# Substitutions in a minibinder against a Mogibacterium IDEAL domain-containing protein

The target is an IDEAL domain-containing protein from Mogibacterium, possibly represented here by a single domain.

Target sequence: MEKDIRQSITDYKMPRYICEILCNHYAKAFLDMTIICENDTYIFSYDKKNKRRLVYRELTEIDKLQLVLTLIMINDNNCQMLIGAERYLIEPELIYSVRNRTDYNSIGILFYPDTTMTPFNIKLIRFMDKIGTKNKKKAINCFELIKDELAKNEIYRAKSIAEKNLNRFLNEKVV

Starting binder sequence: MIKFKRGFTGDEDELRKDIVEEVLDDLDKLGPKAKKKLKKYKKFLKKNLTDDNKPLFKVMIDALNEVLKELDKQ

Folding the sequences together gives this model.
């Protein structure tokens, strides 16, 4: 039996509506959780269910590209519930998955507050640098092109590059 | 001590006011298209309304309506 995951933060204020969204699991991309708030301290207790930490050494370059696209899609959805990506960390060790898959429906993020409030585009660039790519023609060009658009805060363009290249790679694999 | 778990039992008026203040304080982060984005967020919440999320999502929608009214005064 795996132990429950717990994290805490002190001297922090989180908007109450975010706590309500997280604990009701309305933002499906985060692990289900409960939150106790007492004297400027938040204690988060997570339920990972059938998800496990993503094992990056097992990911193909296509999987890594899909993961980047998934994180962009998660950001889009969370923003519509008034949870900007500046509110939470996007770090390799906080990404969970069903069967190590990288699609939107398989990924779960362990929510933890980002006290620096770093914008999404910068977080995603840093995340992409941490997971890296093999030095292969198509994979290298794709990640660099995506990071170039993210650096300009052109998230729509970055998403489009990820989508088009993912579709291209999947069609090449079939053919 | 406040415990957050499944369900919603808080004061709706207090929560609505808190959301209005938070969104107003963060308007510059939304940029020059803030009004358009807030209308999009409101549409999303309405489209995804269910019996289960209605207590929270309705409060969020009411807060967004209040913010949009404040923006129209400017």
């Amino acid at each position: 039996m795996e132990k429950d995951i717990r994290q805490s933060i002190t001297d922090y204020k989180m908007p109450r509506y975010i706590c309500e969204i997280l604990c009701n699991h309305y933002a499906k991309a985060f692990l289900d959780m409960t939150i106790i708030c007492e004297n400027d301290t938040y204690i988060f207790s997570y339920d990972k269910k059938n998800k496990r930490r993503l094992v990056y050494r097992e990911l193909t370059e296509i999987d890594k590209l899909q993961l980047v696209l998934t994180l962009i899609m998660i950001n889009d959805n969370n923003c519509q519930m008034l949870i900007g990506a500046e509110r939470y960390l996007i770090e390799p060790e906080l990404i969970y998955s069903v069967r190590n898959r990288t699609d939107y429906n398989s990924i779960g993020i362990l929510f933890y507050p980002d006290t620096t409030m770093t914008p999404f585009n910068i977080k995603l660039i840093r995340f992409m640098d941490k997971i890296g790519t093999k030095n292969k023609k198509k994979a290298i060009n794709c990640f660099e092109l995506i990071k170039d658009e993210l650096a300009k805060n052109e998230i729509y363009r970055a998403k489009s590059i990820a989508e088009k290249n993912l579709n291209r790679f999947l069609n090449e694999k079939v053919v | 001590m406040i415990k957050f778990k499944r369900g919603f039992t808080g004061d709706e008026d207090e929560l609505r006011k808190d959301i209005v203040e938070e969104v107003l304080d963060d308007l510059d982060k939304l940029g020059p298209k803030a009004k358009k984005k807030l209308k999009k967020y409101k549409k999303f919440l309405k489209k995804n309304l269910t019996d289960d999320n209605k207590p929270l999502f309705k409060v969020m929608i009411d807060a967004l309506n209040e913010v949009l009214k404040e923006l129209d005064k400017q």

All structures and binding outcomes below are computed from modeled interfaces, not measured.

## Variant 1: L15V

As a result of L15V, predicted affinity is essentially neither gained nor lost. Leu15, in the binder's first helix, rests against target Arg16 and Tyr17. The shorter valine reaches only Arg16, while binder Lys3 picks up a contact with target Ile36. The starting design remains the current lead.

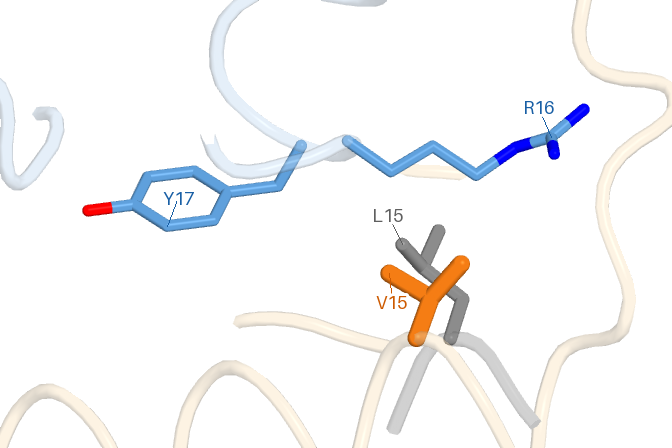
L15V beside target Arg16 and Tyr17, with the old side chain in gray, the new one in orange and target residues in blue. These views use one predicted model apiece and draw its polar contacts as dashes; the text goes by what most predictions agree on, which may be fewer bonds.

## Variant 2: M60Y

M60Y is predicted to be strongly affinity-reducing. Met60, in the binder's third helix, lies against a hydrophobic patch formed by target Ile21, Met81 and Leu82. Tyrosine keeps Ile21 but trades the others for target Tyr17, which binder Glu22 now also touches. Binder Asp52 loses a hydrogen bond to target Tyr26, and binder Leu64 separates from target Leu82. A rigid ring probably fits poorly where flexible methionine adapts, and the substitution is discarded.

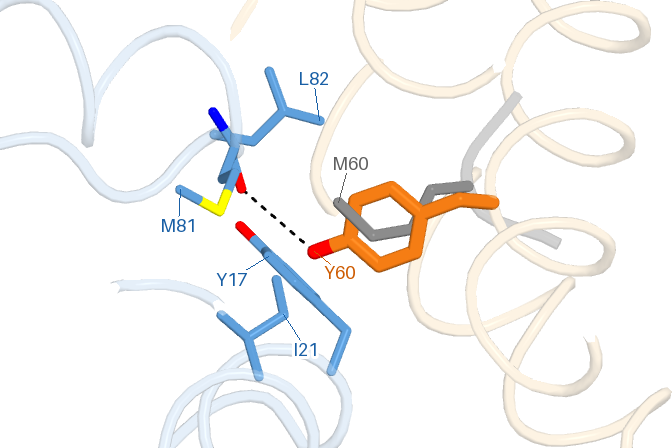
M60Y with target Tyr17, Ile21, Met81 and Leu82.

## Variant 3: E22W

The expectation is that E22W strengthens binding. Glu22, in the binder's first helix, touches target Pro15 and forms a salt bridge with target Arg87. Tryptophan gives up the charge pair and packs against both residues. Its broad indole face suits proline rings and arginine side chains, which may outweigh an exposed salt bridge. This variant becomes the current lead.

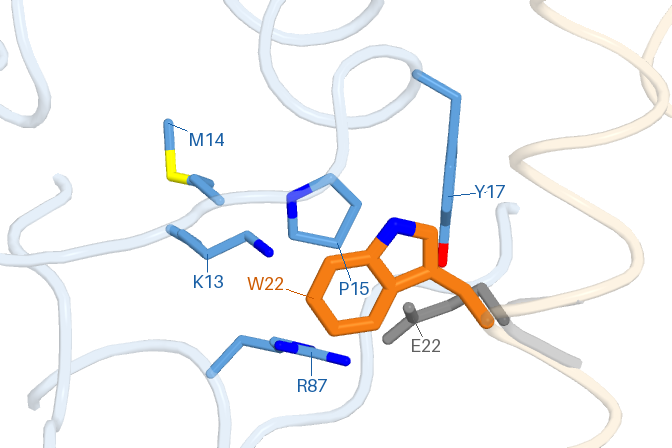
E22W with target Lys13, Met14, Pro15, Tyr17 and Arg87.

## Variant 4: W22D

The W22D variant is modeled to bind worse than the current lead. Aspartate restores a salt bridge to target Arg87 and both touches and hydrogen-bonds to target Tyr17. However, the packing against target Pro15 and Arg87 disappears, as does that of binder Asp52 against target Tyr26. The new polar contacts apparently cannot replace the surface covered by the ring, so the binder keeps Trp22.

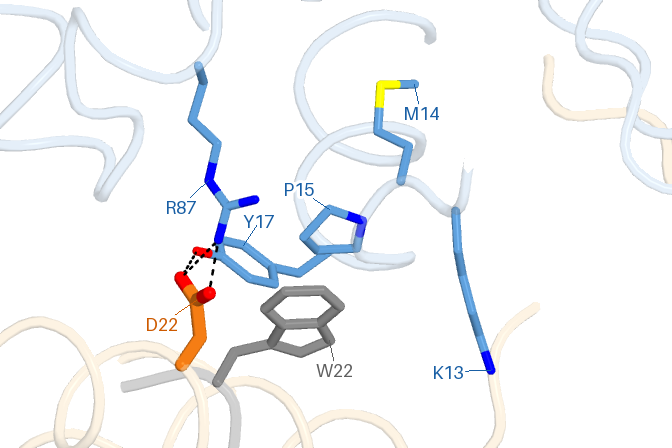
W22D with target Lys13, Met14, Pro15, Tyr17 and Arg87.

## Variant 5: M60V

Taken on its own, M60V appears to disfavor binding heavily in the model. Valine retains the contact with target Leu82 but no longer reaches target Ile21 or Met81. It is short, branched near the backbone and less suited to a helix than methionine. Together with the tyrosine result, this suggests that the site needs both reach and flexibility. The binder retains Met60.

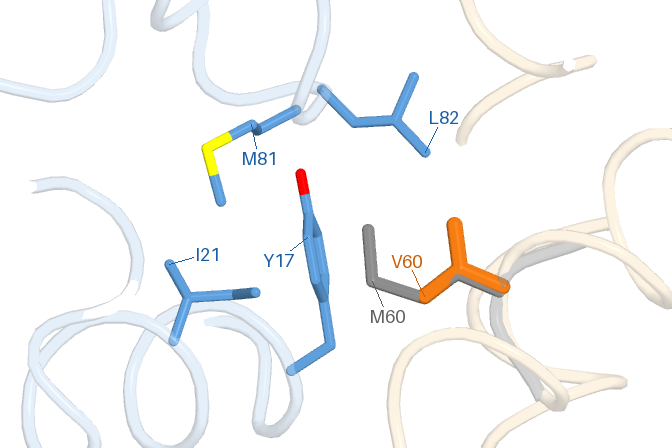
M60V with target Tyr17, Ile21, Met81 and Leu82.

## Variant 6: F4Y

For predicted binding, F4Y is largely inconsequential. Phe4 sits on the binder's strand, pairs through its backbone with target Ile35, and packs against target Arg16, Cys19, Glu20, Cys23 and Ile35. Tyrosine preserves all of this except the Arg16 contact, so the shared aromatic ring seems to matter more than the added hydroxyl. The current lead is unchanged.

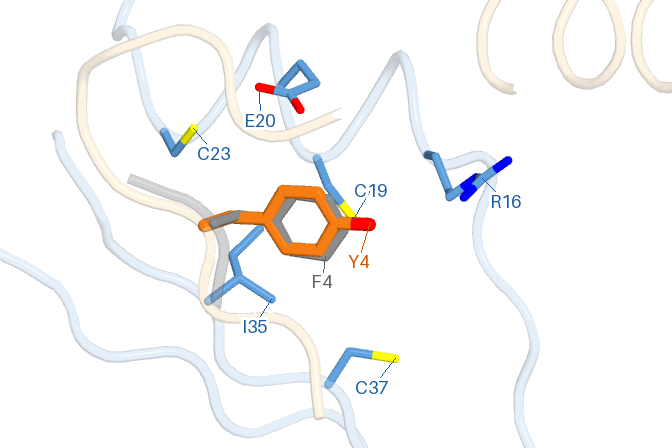
F4Y with target Arg16, Cys19, Glu20, Cys23, Ile35 and Cys37.

## Variant 7: Y41R

With Y41R, computed affinity shows no clear gain or loss. Tyr41, in the binder's second helix, contacts target Cys79, Gln80 and Leu82. Arginine maintains these contacts, plausibly through its long aliphatic stem, and adds a hydrogen bond to the Cys79 backbone. Elsewhere, binder Asp26 comes near the similarly charged target Glu86, which may offset any benefit. The substitution is not carried forward.

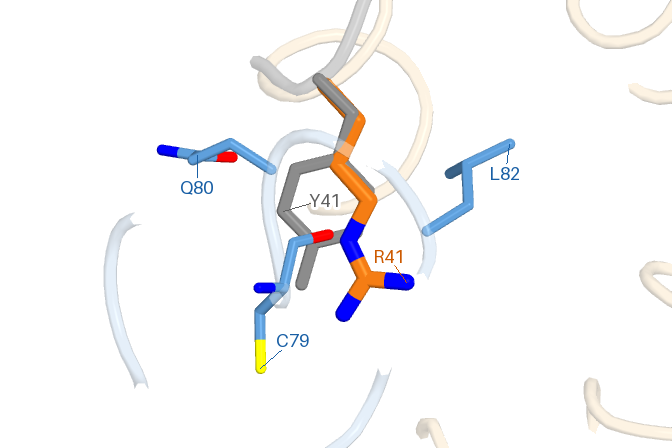
Y41R with target Cys79, Gln80 and Leu82.

## Variant 8: I2Y

The prediction for I2Y is affinity-neutral. Ile2, on the binder's strand, forms a backbone hydrogen bond with the backbone of target Cys37, and tyrosine does the same. Such pairing depends little on the side chain, which may explain the tolerance. Binder Arg6 moves away from the like charge of target Lys49, without evident benefit. The binder keeps Ile2.

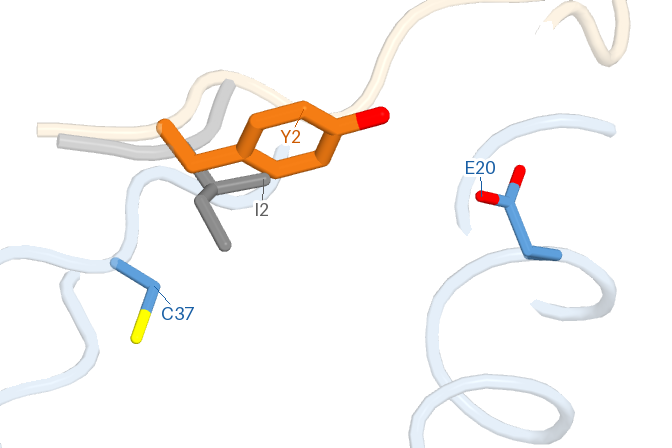
I2Y with target Glu20 and Cys37.

## Variant 9: I19T

I19T is expected to strengthen binding. Both isoleucine and threonine at this first-helix position touch target Tyr17, so the local contact does not explain the gain.

The differences lie elsewhere. Binder Asp18 gains a hydrogen bond to the backbone of target Arg16, binder Trp22 extends onto target Met14, and binder Met60 exchanges target Met81 for Tyr17. The smaller side chain may let the helix settle more favorably against the target. This variant, carrying E22W and I19T, becomes the current lead.

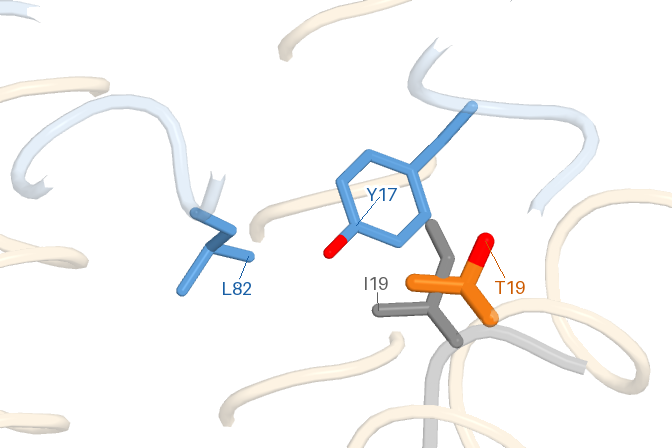
I19T with target Tyr17 and Leu82.

## Variant 10: Y41K

The Y41K variant is predicted to bind much as the current lead does. Lysine hydrogen-bonds to the backbone of target Cys79 and still touches target Leu82, but gives up the tyrosine's packing against target Cys79 and Gln80. Binder Lys29 also loses contact with target Met117. As with arginine, a long basic side chain seems an even exchange for the ring, and the binder keeps Tyr41.

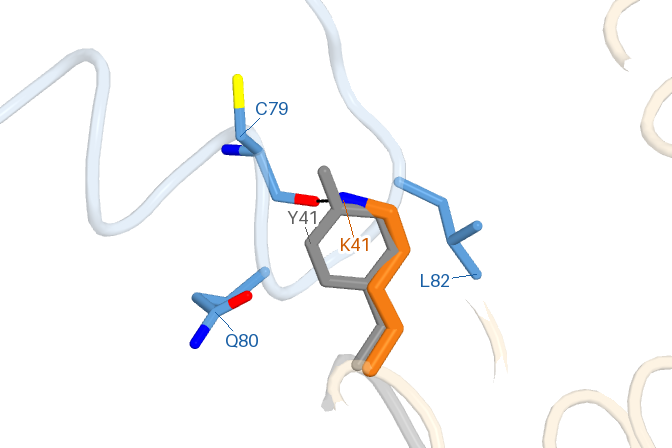
Y41K with target Cys79, Gln80 and Leu82.

## Variant 11: F44L

By itself, F44L appears to disfavor binding in the model. Phe44, in the binder's second helix, lies against target Gln80 and Met81, whereas leucine only grazes target Cys79, Gln80 and Leu82. Binder Leu45 gains contact with target Leu82, and binder Asn48 forms hydrogen bonds to target Gln80. Against this, binder Trp22 and Asp26 lose their interactions with target Arg87, and binder Lys29 leaves target Met117. The ring may therefore help seat the first helix as well as its own. The substitution is discarded.

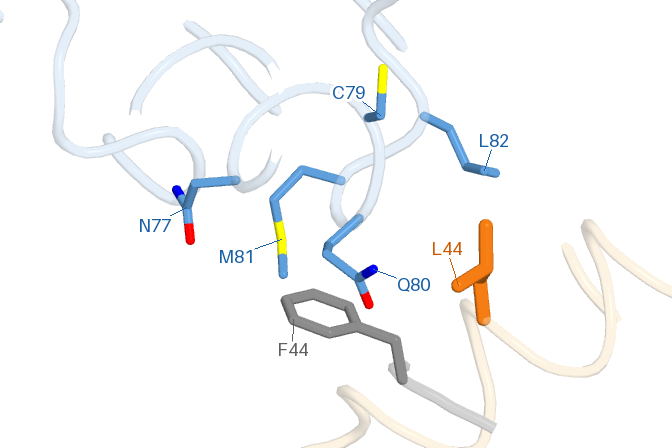
F44L with target Asn77, Cys79, Gln80, Met81 and Leu82.

## Variant 12: L56W

For predicted binding, L56W is very harmful. Leu56, in the binder's third helix, fits among target Glu20, Ile21 and Tyr26. Tryptophan keeps these neighbors and adds target Asn24, but the second helix's contacts rearrange. Binder Phe44 loses target Gln80 and Met81, binder Tyr41 swaps target Cys79 for Met81, and binder Leu38 meets target Leu82. The indole is probably too bulky to fit without disturbing the surrounding interface, and the current lead stands.

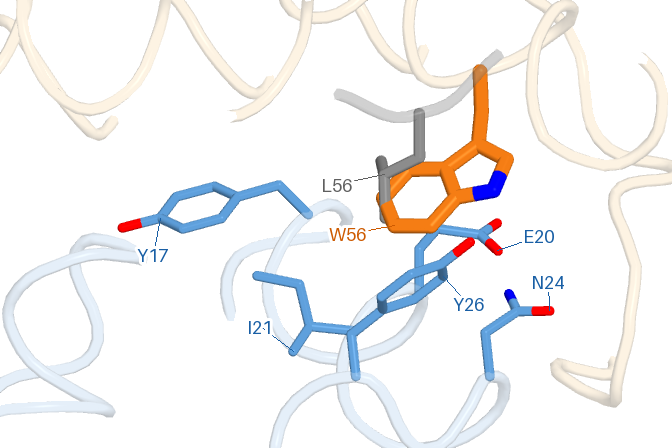
L56W with target Tyr17, Glu20, Ile21, Asn24 and Tyr26.

## Variant 13: L56E

As a result of L56E, predicted affinity falls sharply. The variant cannot be placed reliably on the target, so its contacts are unknown. In the leucine's location, glutamate would put a negative charge beside target Glu20 and against hydrophobic target Ile21. Repulsion and the cost of burying a charge are plausible causes. The binder retains Leu56.

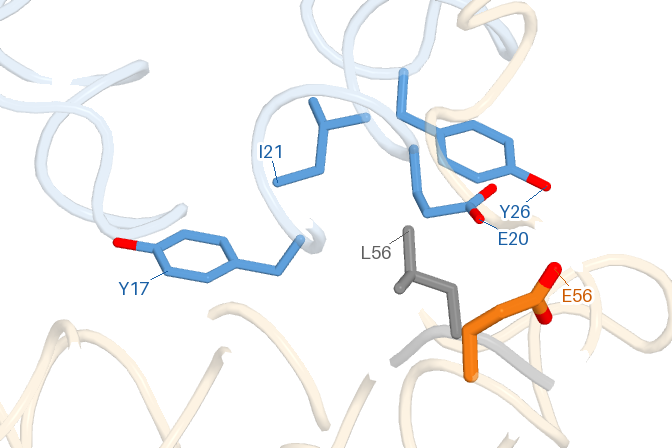
L56E laid onto the earlier design's pose, with target Tyr17, Glu20, Ile21 and Tyr26.

## Variant 14: K5R

K5R is computed to be affinity-neutral. Lys5, in a binder loop, only brushes target Cys23, Asn24 and Thr34, and arginine is equally peripheral. Keeping the charge at a position with so little contact presumably changes little. The substitution is not adopted.

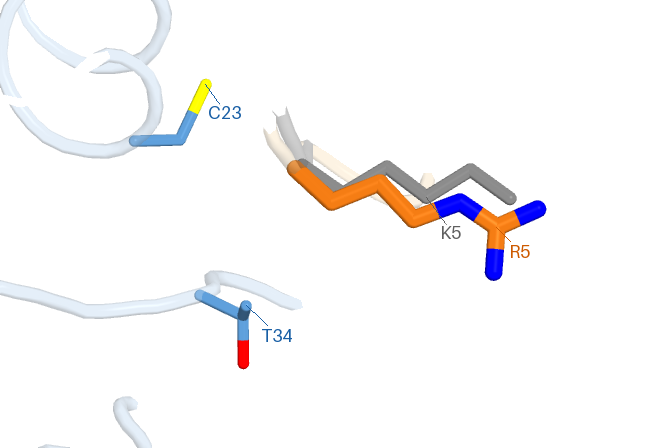
K5R with target Cys23 and Thr34.

## Variant 15: W22D

W22D, now made in the binder containing Thr19, is expected to weaken binding greatly. In the current lead, Trp22 spreads across target Lys13, Met14, Pro15 and Arg87. Aspartate instead touches target Pro15 and Tyr17 and hydrogen-bonds to the backbone of target Arg16. Binder Asp18 trades its own bond to that backbone for a salt bridge with the same arginine. Binder Leu15 loses target Tyr17, and binder Asp52 loses its backbone hydrogen bond to target Tyr26.

The penalty is larger than for the earlier W22D, perhaps because the tryptophan now covers more of the target. The binder again keeps Trp22.

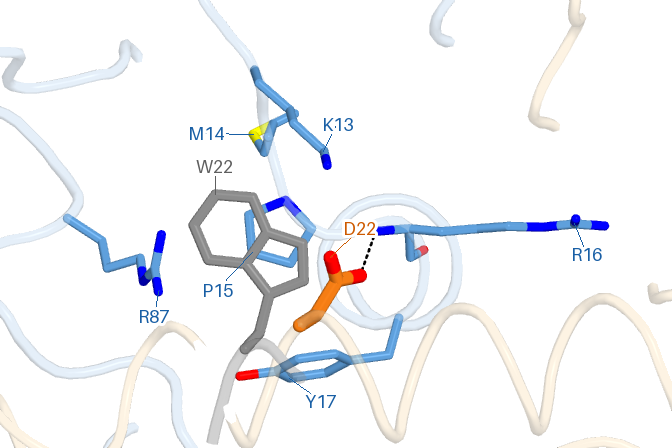
W22D with target Lys13, Met14, Pro15, Arg16, Tyr17 and Arg87.

## Variant 16: L64M

The L64M variant is modeled to bind about as well as the current lead. Leu64, in the binder's third helix, touches target Leu82, and the similarly hydrophobic methionine preserves that contact. Binder Phe44 loses contact with target Met81 at no clear cost. The current lead is retained.

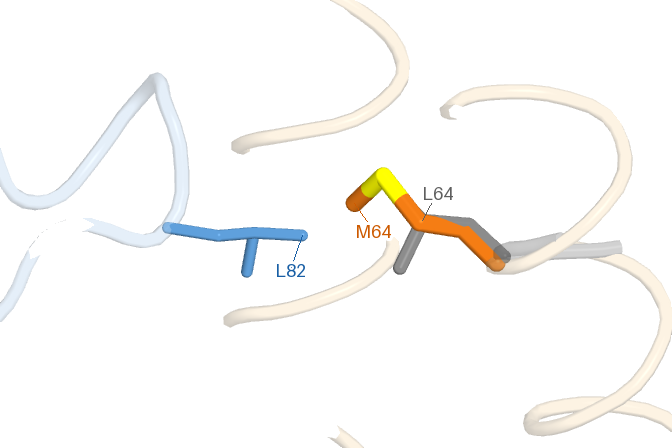
L64M with target Leu82.

## Final design and interface preferences

The best design overall carries I19T and E22W. It is predicted to bind better than the starting design, and its interface is modeled with confidence.

Final binder sequence: MIKFKRGFTGDEDELRKDTVEWVLDDLDKLGPKAKKKLKKYKKFLKKNLTDDNKPLFKVMIDALNEVLKELDKQ

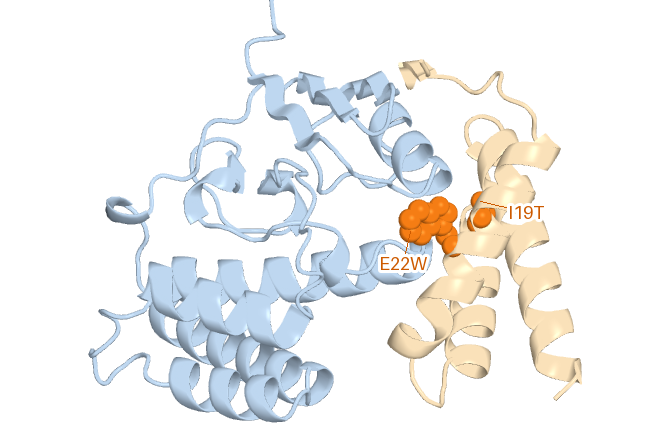
The final complex, with the target in pale blue, the binder in pale orange and the side chains changed by I19T and E22W as orange spheres.

The predictions favor a closely fitted hydrophobic center. Binder Leu56 meets target Glu20, Ile21 and Tyr26, while the long, flexible binder Met60 spans target Tyr17, Ile21 and Leu82. Aromatic rings are favored on either side, with binder Phe44 against target Gln80 and Met81, and binder Trp22 across target Lys13 to Pro15 and Arg87. At binder position 19, threonine is preferred to the larger isoleucine, apparently through its effect on neighboring contacts.

Around this center, the binder's strand pairs with target Ile35 and Cys37. Binder Arg6, Glu14 and Asp26 form salt bridges with target Asp32, Arg16 and Arg87, respectively, and binder Asp52 hydrogen-bonds to target Tyr26, although no substitution tests these charged residues directly. Binder positions 2, 4, 5, 15, 41 and 64 tolerate the replacements tried, without a clear predicted gain.

The predictions argue against a bulky ring or negative charge at binder position 56, a rigid ring or short branched side chain at 60, loss of the ring at 44, and an acidic residue in place of tryptophan at 22, even when it offers a salt bridge.